Q: What chemical problem does this site on ParE, a plasmid stabilization system protein from Weeksellaceae, pose for a binder?

A: Its helices and strand mix hydrophobic side chains with acidic and basic ones. A binder has to cover the greasy parts without burying charges that lack a partner. Every structure and binding effect here is computed by a predictive model, and none is measured.

Q: The target sequence is: MIYKLKLRKRAVNQMQKSYDFYESKSIALGEKFISTVEKYFERISNNPKHFQIKREEIREAYIKVFPFVIVYQIIKDTIIIYSIFHTSRNPSKKK

The starting binder, a nanobody, is: QVQLQESGGGLVQAGGSLRLSCTTSGRTSSTRMRSWFRQAPGEEREFVGAINWKLDTTYYADSVKGRFTISRDNAKNTFYLQMNSLKTEDTAVYYCAAARGYLPRDLEKVDYWGQGTQVTVSS

The two are predicted to dock like this:
């Protein structure tokens, strides 16, 4: 099944903010961050039920290379990306 | 370097439709975002919408949601702005843009601009 991908404004803003942060640290690092996130979007699109359900059909994909989590939901033929935010071990910083 | 060229602007009556095109050339692999902005006389340039070239995801300003659609033709290196249900307040010079970041709503984050094409919506 081919899923449509839609990002909420919050997720888009978070991606841009993180891109700006990483690119300010080192040339091409922001690009590496975005490319990594996009690879996870592809994995989610190929197997949207792979990642753990957190609550009420909300799923989380943890990114290994960067300390971020992608929060999304599957609605019919569409994957809605709600947020992409920096994780911390404790406390939990979720939607 | 990325070059952008708009086409398809013109005069249209309110309620009508118009499709703008933006052809891209040059080193495109590093600019994943393609955007449309517009500028009415005496106003600042404002975001209209964008498409991520890799993921095919689209984003729109609230003022155009449901009326405007962005699409692409990868074989022609071209993306489009389909404008339906046009209103006189849509009158503006429309610019296509490309960016290395994810979605630059901020004008200062745009890497490349086209020259612009005039859209005039008459009542």
């Amino acid at each position: 099944m081919i899923y449509k991908l839609k990002l909420r404004k919050r997720a888009v803003n978070q991606m841009q903010k993180s891109y700006d942060f990483y690119e300010s640290k080192s040339i091409a690092l922001g690009e590496k961050f975005i490319s990594t996130v996009e690879k996870y979007f592809e994995r989610i699109s190929n197997n949207p039920k792979h990642f753990q359900i957190k609550r009420e059909e909300i799923r989380e994909a943890y990114i290994k290379v960067f300390p971020f989590v992608i929060v999304y939901q599957i609605i019919k033929d569409t994957i809605i990306i709600y947020s992409i935010f920096h994780t911390s071990r404790n406390p939990s910083k979720k939607k | 370097q990325v070059q952008l060229q708009e086409s398809g602007g013109g005069l249209v009556q309110a309620g009508g439709s118009l499709r703008l095109s933006c052809t891209t050339s040059g080193r495109t692999s590093s600019t994943r975002m393609r955007s449309w902005f517009r500028q009415a006389p005496g106003e600042e340039r404002e975001f209209v919408g964008a498409i991520n070239w890799k993921l095919d995801t689209t984003y729109y300003a609230d003022s155009v949601k449901g009326r405007f659609t962005i699409s692409r033709d990868n074989a022609k290196n071209t993306f489009y702005l389909q404008m339906n249900s046009l209103k006189t307040e849509d009158t503006a010079v429309y610019y296509c843009a490309a960016a290395r970041g994810y979605l630059p709503r901020d004008l200062e984050k745009v890497d490349y601009w086209g020259q612009g094409t005039q859209v005039t919506v008459s009542s």

Numbering runs sequentially along each chain, not by an antibody scheme. In the binder's CDR1, R32 forms salt bridges with target E31 and E38, hydrogen-bonds to S35 and rests against I34 and E38. How does the R32->E mutant fare against the start, our running best?

A: It is predicted to fare worse. No reliable pose emerges, but an acid facing two target glutamates probably turns attraction into repulsion.

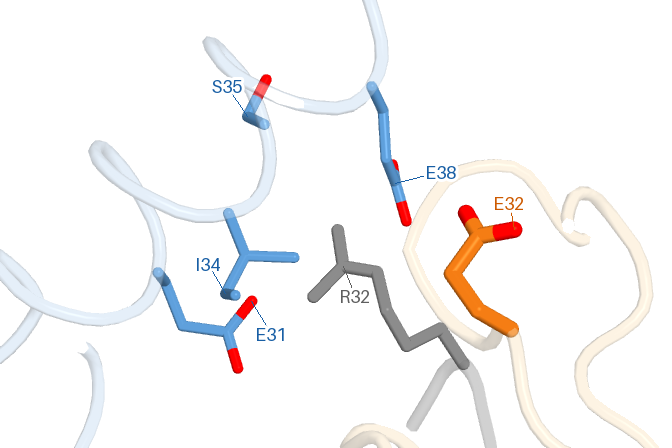
R32->E, with the old side chain gray, the new one orange, and target E31, I34, S35 and E38 blue. Throughout, dashed lines are the polar contacts of just the one model drawn; the text goes by what most predictions agree on, which may be fewer bonds.

Q: R32->F replaces that salt-bridging arginine with an uncharged ring. Describe how this mutant binds compared with the running best.

A: More weakly, in the prediction. Its placement is uncertain, though a phenyl ring could supply neither the salt bridges nor the hydrogen bond.

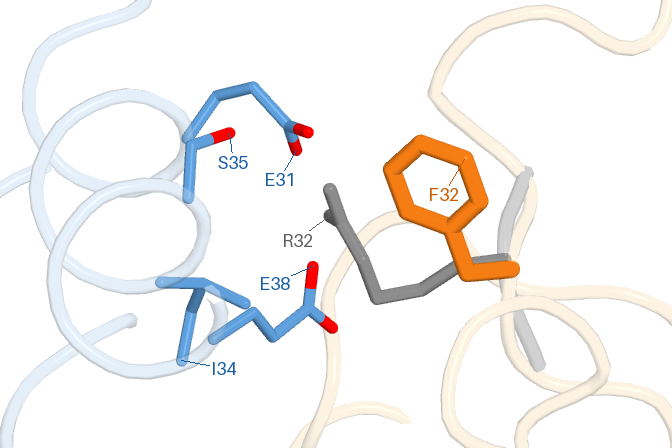
R32->F laid onto the earlier pose, beside target E31, I34, S35 and E38.

Q: In CDR3, G101 only grazes target Q16 and Y19. Does G101->I improve or worsen binding?

A: It worsens predicted binding. With no dependable pose, the cause is open: the loop may need glycine's flexibility or lack room for a branched side chain.

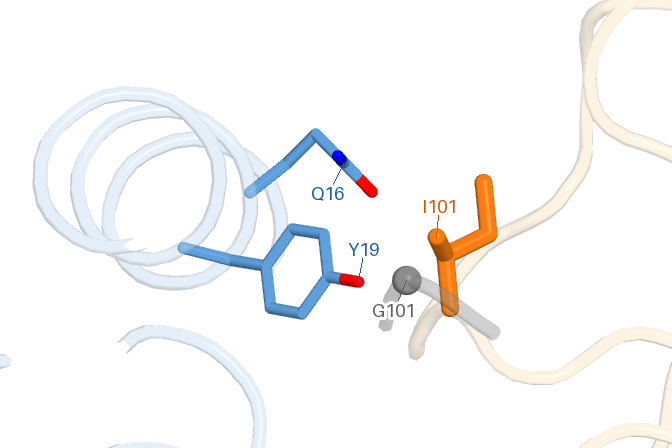
G101->I near target Q16 and Y19.

Q: Y59 in CDR2 leans on target V12, while R100 in CDR3 brushes target Y19 and E31. Do Y59->R and R100->E together make it bind better?

A: No, it is expected to bind worse, and its geometry is unresolved. Lost aromatic packing or an acid near target E31 could be responsible, but the swaps cannot be separated.

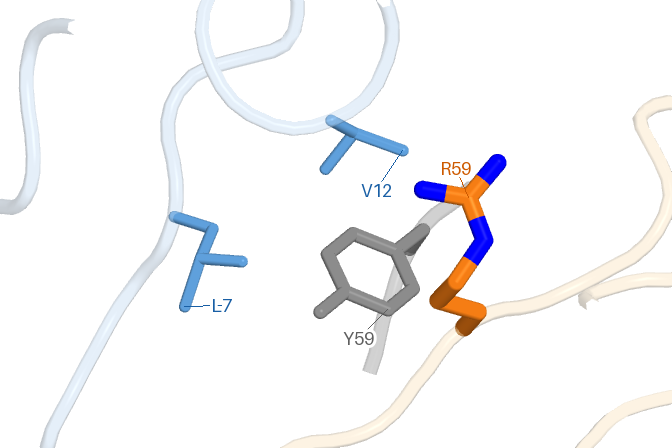
Y59->R near target L7 and V12.

Q: K54 in CDR2 skims target E38 and E42. Y102 in CDR3 sits against target L7 and M15, and its backbone hydrogen-bonds to target Q16. True or false: K54->M with Y102->R strengthens binding.

A: False; modelled binding gets weaker. The pose is unclear. Removing a positive charge near acids and adding one against hydrophobic residues are both plausible costs.

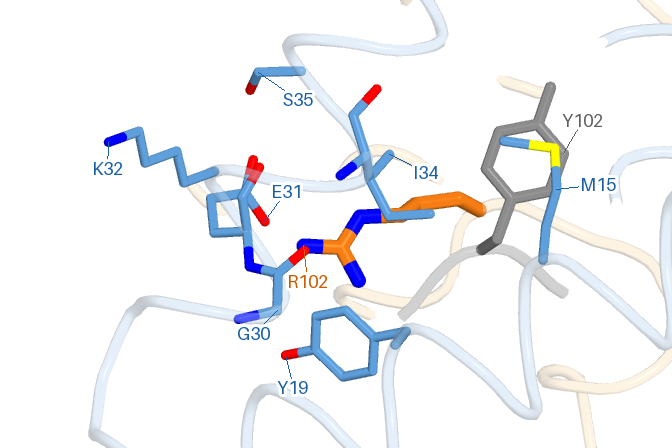
Y102->R overlaid on the earlier pose, with target residues including M15, Y19, E31 and I34.

Q: N52 in CDR2 hydrogen-bonds to target E38. Rate N52->S as a modification.

A: Harmful, most likely, going by the prediction. Serine may be too short to reach the glutamate, although there is no trustworthy pose to confirm that.

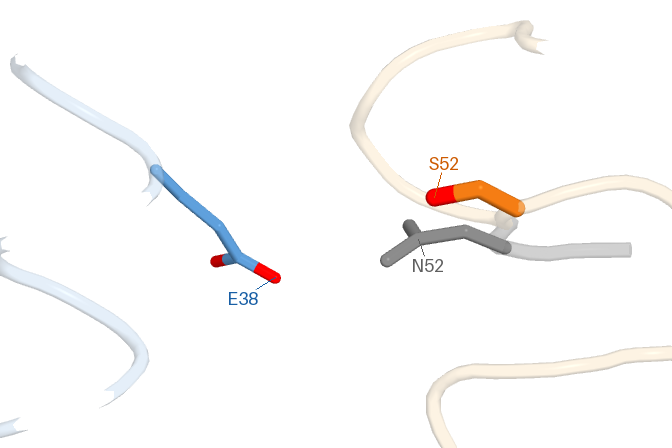
N52->S beside target E38.

Q: L103 in CDR3 hydrogen-bonds to target Q16 through its backbone. How does L103->F fare?

A: About equally, as computed, so leucine stays. The ring lies against target Q16, Y19 and D20, but the backbone bond is gone, and these changes may cancel.

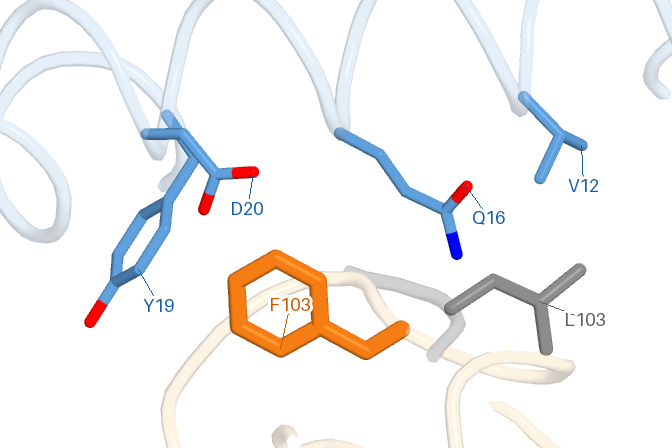
L103->F among target V12, Q16, Y19 and D20.

Q: L55 in CDR2 nestles against target E38 and F41. How does the L55->K mutant bind?

A: It is predicted to bind more weakly than the running best, with no settled pose. Despite the nearby acids, a charged side chain is probably a poor neighbour for target F41.

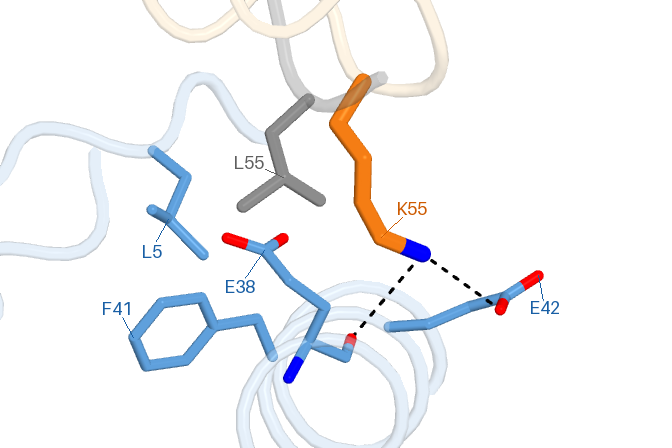
L55->K near target L5, E38, F41 and E42.

Q: T57 in CDR2 touches L5 on the target's strand. Can you tell me whether T57->M improves or worsens binding?

A: Neither; it looks neutral in the model, and threonine stays. Methionine cannot be placed with confidence, but extra hydrophobic length seems to offer little here.

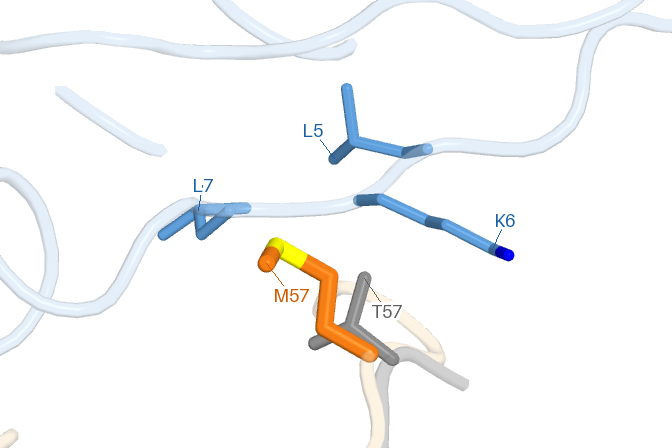
T57->M superimposed on the earlier pose, beside target L5, K6 and L7.

Q: R32->Y puts a ring with a hydroxyl where arginine bridges target E31 and E38. Does that help?

A: No, predicted binding falls, and the pose is uncertain. Since glutamate, phenylalanine and tyrosine all trail arginine, its positive charge probably matters more than bulk or a possible hydrogen bond.

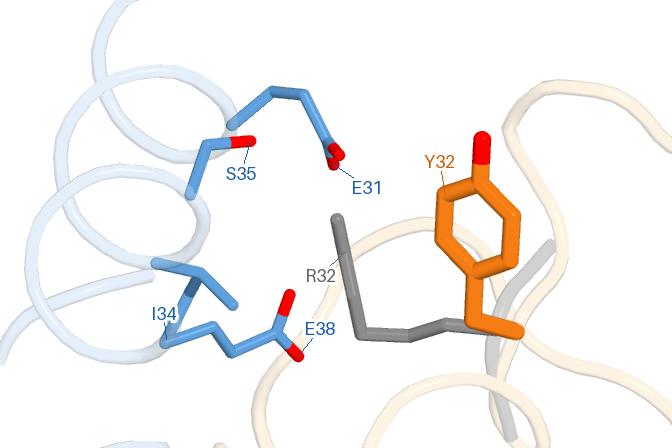
R32->Y laid onto the earlier pose, near target E31, I34, S35 and E38.

Q: Binder L55 contacts target E38 and F41, while R105 in CDR3 has no consistent partner. True or false: L55->I with R105->D strengthens binding.

A: True, computed binding improves greatly, and this mutant becomes the running best. I55 keeps leucine's contacts and adds target L5, D105 just reaches target K9, and binder Y102 gains a hydrogen bond to target E38. Isoleucine's branching may fit the hydrophobic patch better, and an acid should suit the nearby lysine better than arginine does. Neither swap can be credited alone.

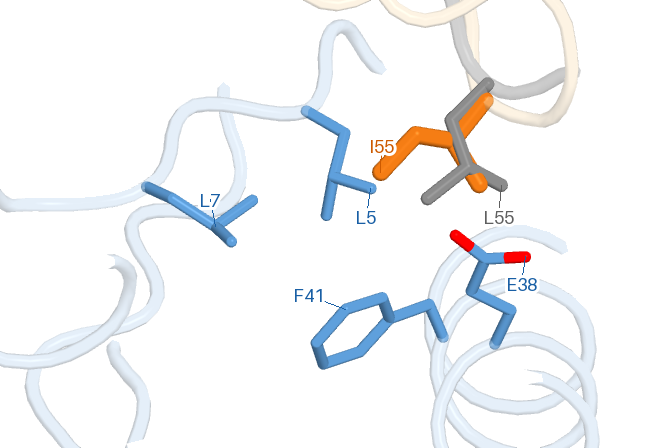
L55->I among target L5, L7, E38 and F41.

Q: Binder Y102 now lies against target L7, M15, Q16, I34 and E38, hydrogen-bonding to E38 and, by its backbone, to Q16. How would you rate Y102->L?

A: Most likely harmful, the model suggests. Leucine retains only target M15, I34 and the backbone bond. Binder I55 picks up target L7, but binder N52 and L103 lose their hydrogen bonds, and R32 its packing against target E38. Leucine probably lacks the reach to span this patch, and it has no hydroxyl for the glutamate.

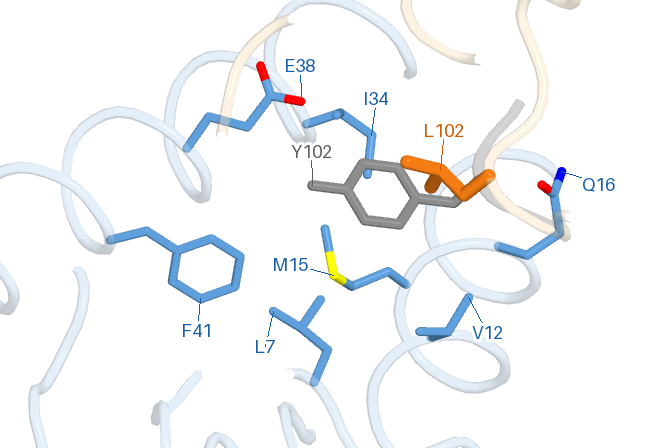
Y102->L with target residues including L7, M15, Q16, I34 and E38.

Q: T57->D puts an acid where threonine touches target L5. How does it fare against the running best?

A: It fares better in the prediction and is carried forward. D57 lies along target K6 and forms a salt bridge with it, the likely source of the gain. Elsewhere, binder K54 and Y102 gain packing against target E38 and F41 respectively, while binder N52 and I55 let go of target E38, and binder Y59 of target V12.

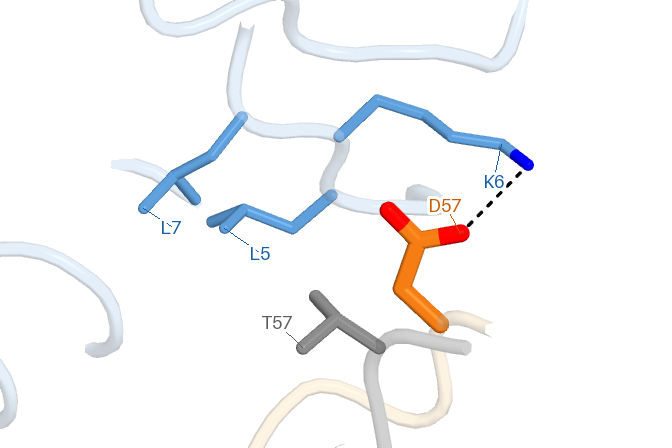
T57->D beside target L5, K6 and L7.

Q: Binder K54 rests on target E38 and pairs with E42; K109 in CDR3 rests on target Q16 and pairs with D20. Describe binding with K54->R and K109->N.

A: It is expected to be weaker than the running best's. R54 shifts its salt bridge to target E38, and N109 makes no lasting contact. Losing the bridge to target D20 is a plausible cause, but either swap could contribute.

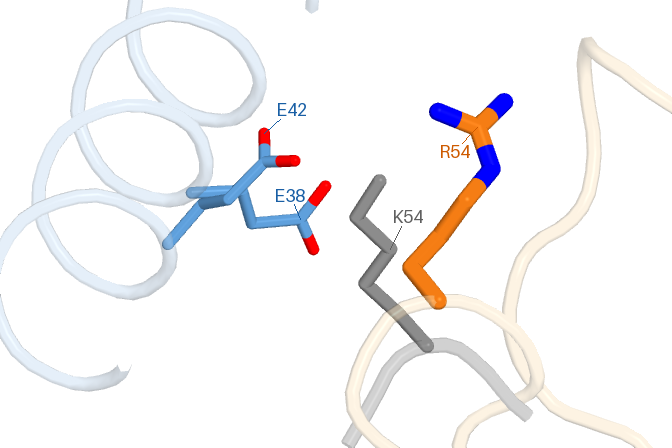
K54->R near target E38 and E42.

Q: Binder L103 now presses against target Q16 as well as bonding to it through the backbone. Does L103->G improve or worsen matters?

A: It worsens modelled binding. The backbone bond survives, but the packing disappears, and new contacts from CDR2 do not make up the difference. Glycine may also leave the loop too flexible.

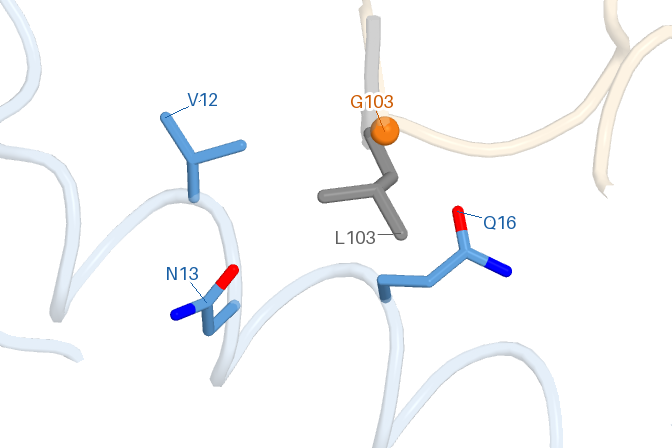
L103->G near target V12, N13 and Q16.

Q: Does L103->F, enlarging that same neighbour of target Q16, make the current running best bind better?

A: No, predicted binding drops sharply. F103 keeps only the backbone bond, while binder Y102 loses target F41 and binder K109 loses target Q16. This swap is neutral in the starting design, so the intervening changes may leave the loop less able to accommodate a ring. The contacts alone do not explain so large a drop.

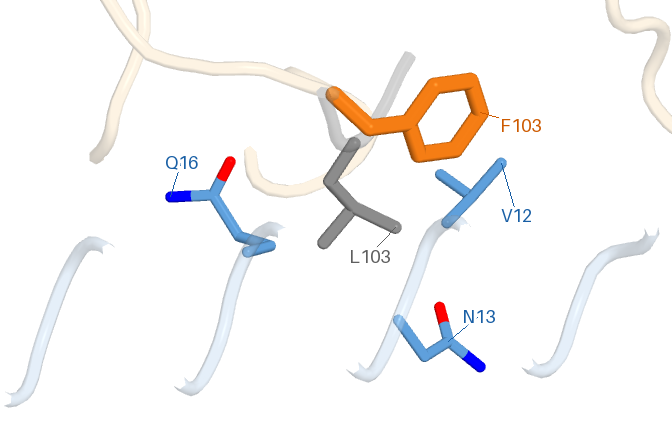
L103->F near target V12, N13 and Q16.

Q: Binder Y102 spans target L7, M15, I34, E38 and F41, with hydrogen bonds to Q16 and E38. True or false: Y102->H strengthens binding.

A: False; computed binding gets far weaker. Like leucine, histidine holds only target M15, I34 and the backbone bond to Q16. A smaller, more polar ring apparently cannot cover the hydrophobic surface and reach the glutamate as tyrosine does.

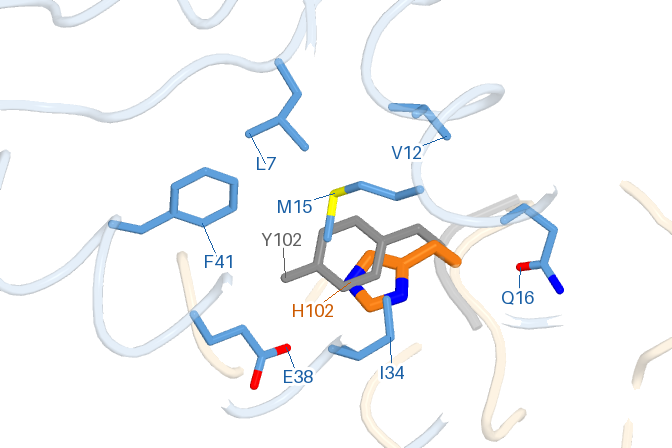
Y102->H with target residues including L7, M15, I34, E38 and F41.

Q: P104 in CDR3 makes only glancing contact with target V12. Rate P104->Y.

A: Beneficial, most likely: predicted binding improves, and the swap is kept. Y104 settles against target K9 and V12, and binder D105 now forms a salt bridge with that lysine. The ring probably covers the valine and the lysine's hydrocarbon stem, and may help position its charged tip.

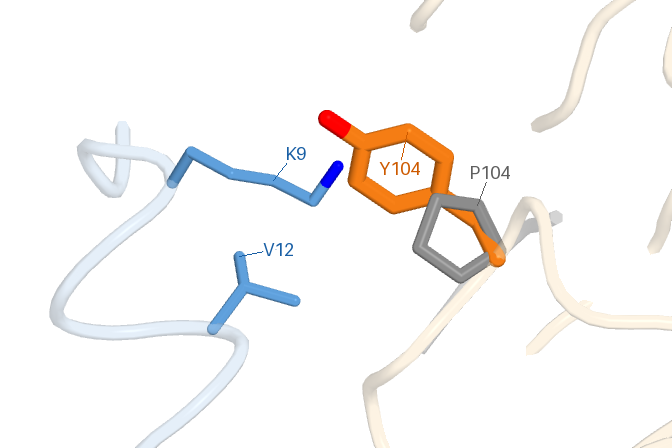
P104->Y beside target K9 and V12.

Q: Which design is best overall?

A: The one carrying L55->I, T57->D, P104->Y and R105->D. It is predicted to bind far better than the start, with a confidently modelled interface.

Its sequence is: QVQLQESGGGLVQAGGSLRLSCTTSGRTSSTRMRSWFRQAPGEEREFVGAINWKIDDTYYADSVKGRFTISRDNAKNTFYLQMNSLKTEDTAVYYCAAARGYLYDDLEKVDYWGQGTQVTVSS

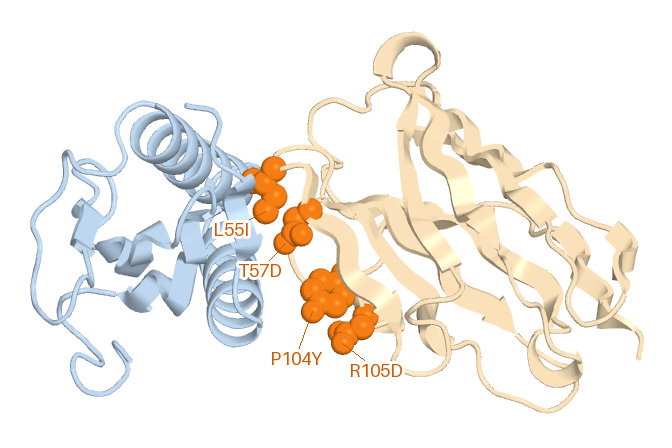
The whole final complex, with the target pale blue, the binder pale orange and side chains that differ from the start as orange spheres.

Q: What does this target want from a binder?

A: The predictions favor a hydrophobic centre surrounded by matched charges. In the centre, binder Y102 covers target L7, M15, I34 and F41 while hydrogen-bonding to E38. Binder I55 meets target L5 and F41, binder Y104 covers target K9 and V12, and binder L103 offers target Q16 a backbone bond and a medium-sized side chain.

Around these, the favored design sets binder R32 against target E31 and E38, K54 against target E42, and K109 against target D20. Binder D57 and D105 answer target K6 and K9. The case for K54, I55, D105 and K109 is less direct, since it rests largely on paired swaps.

The predictions disfavor an acid or aromatic ring at binder position 32, serine at 52, lysine at 55, isoleucine in place of G101, and smaller substitutes for Y102. At 103, they favor keeping leucine over either glycine or phenylalanine once I55, D57 and D105 are present.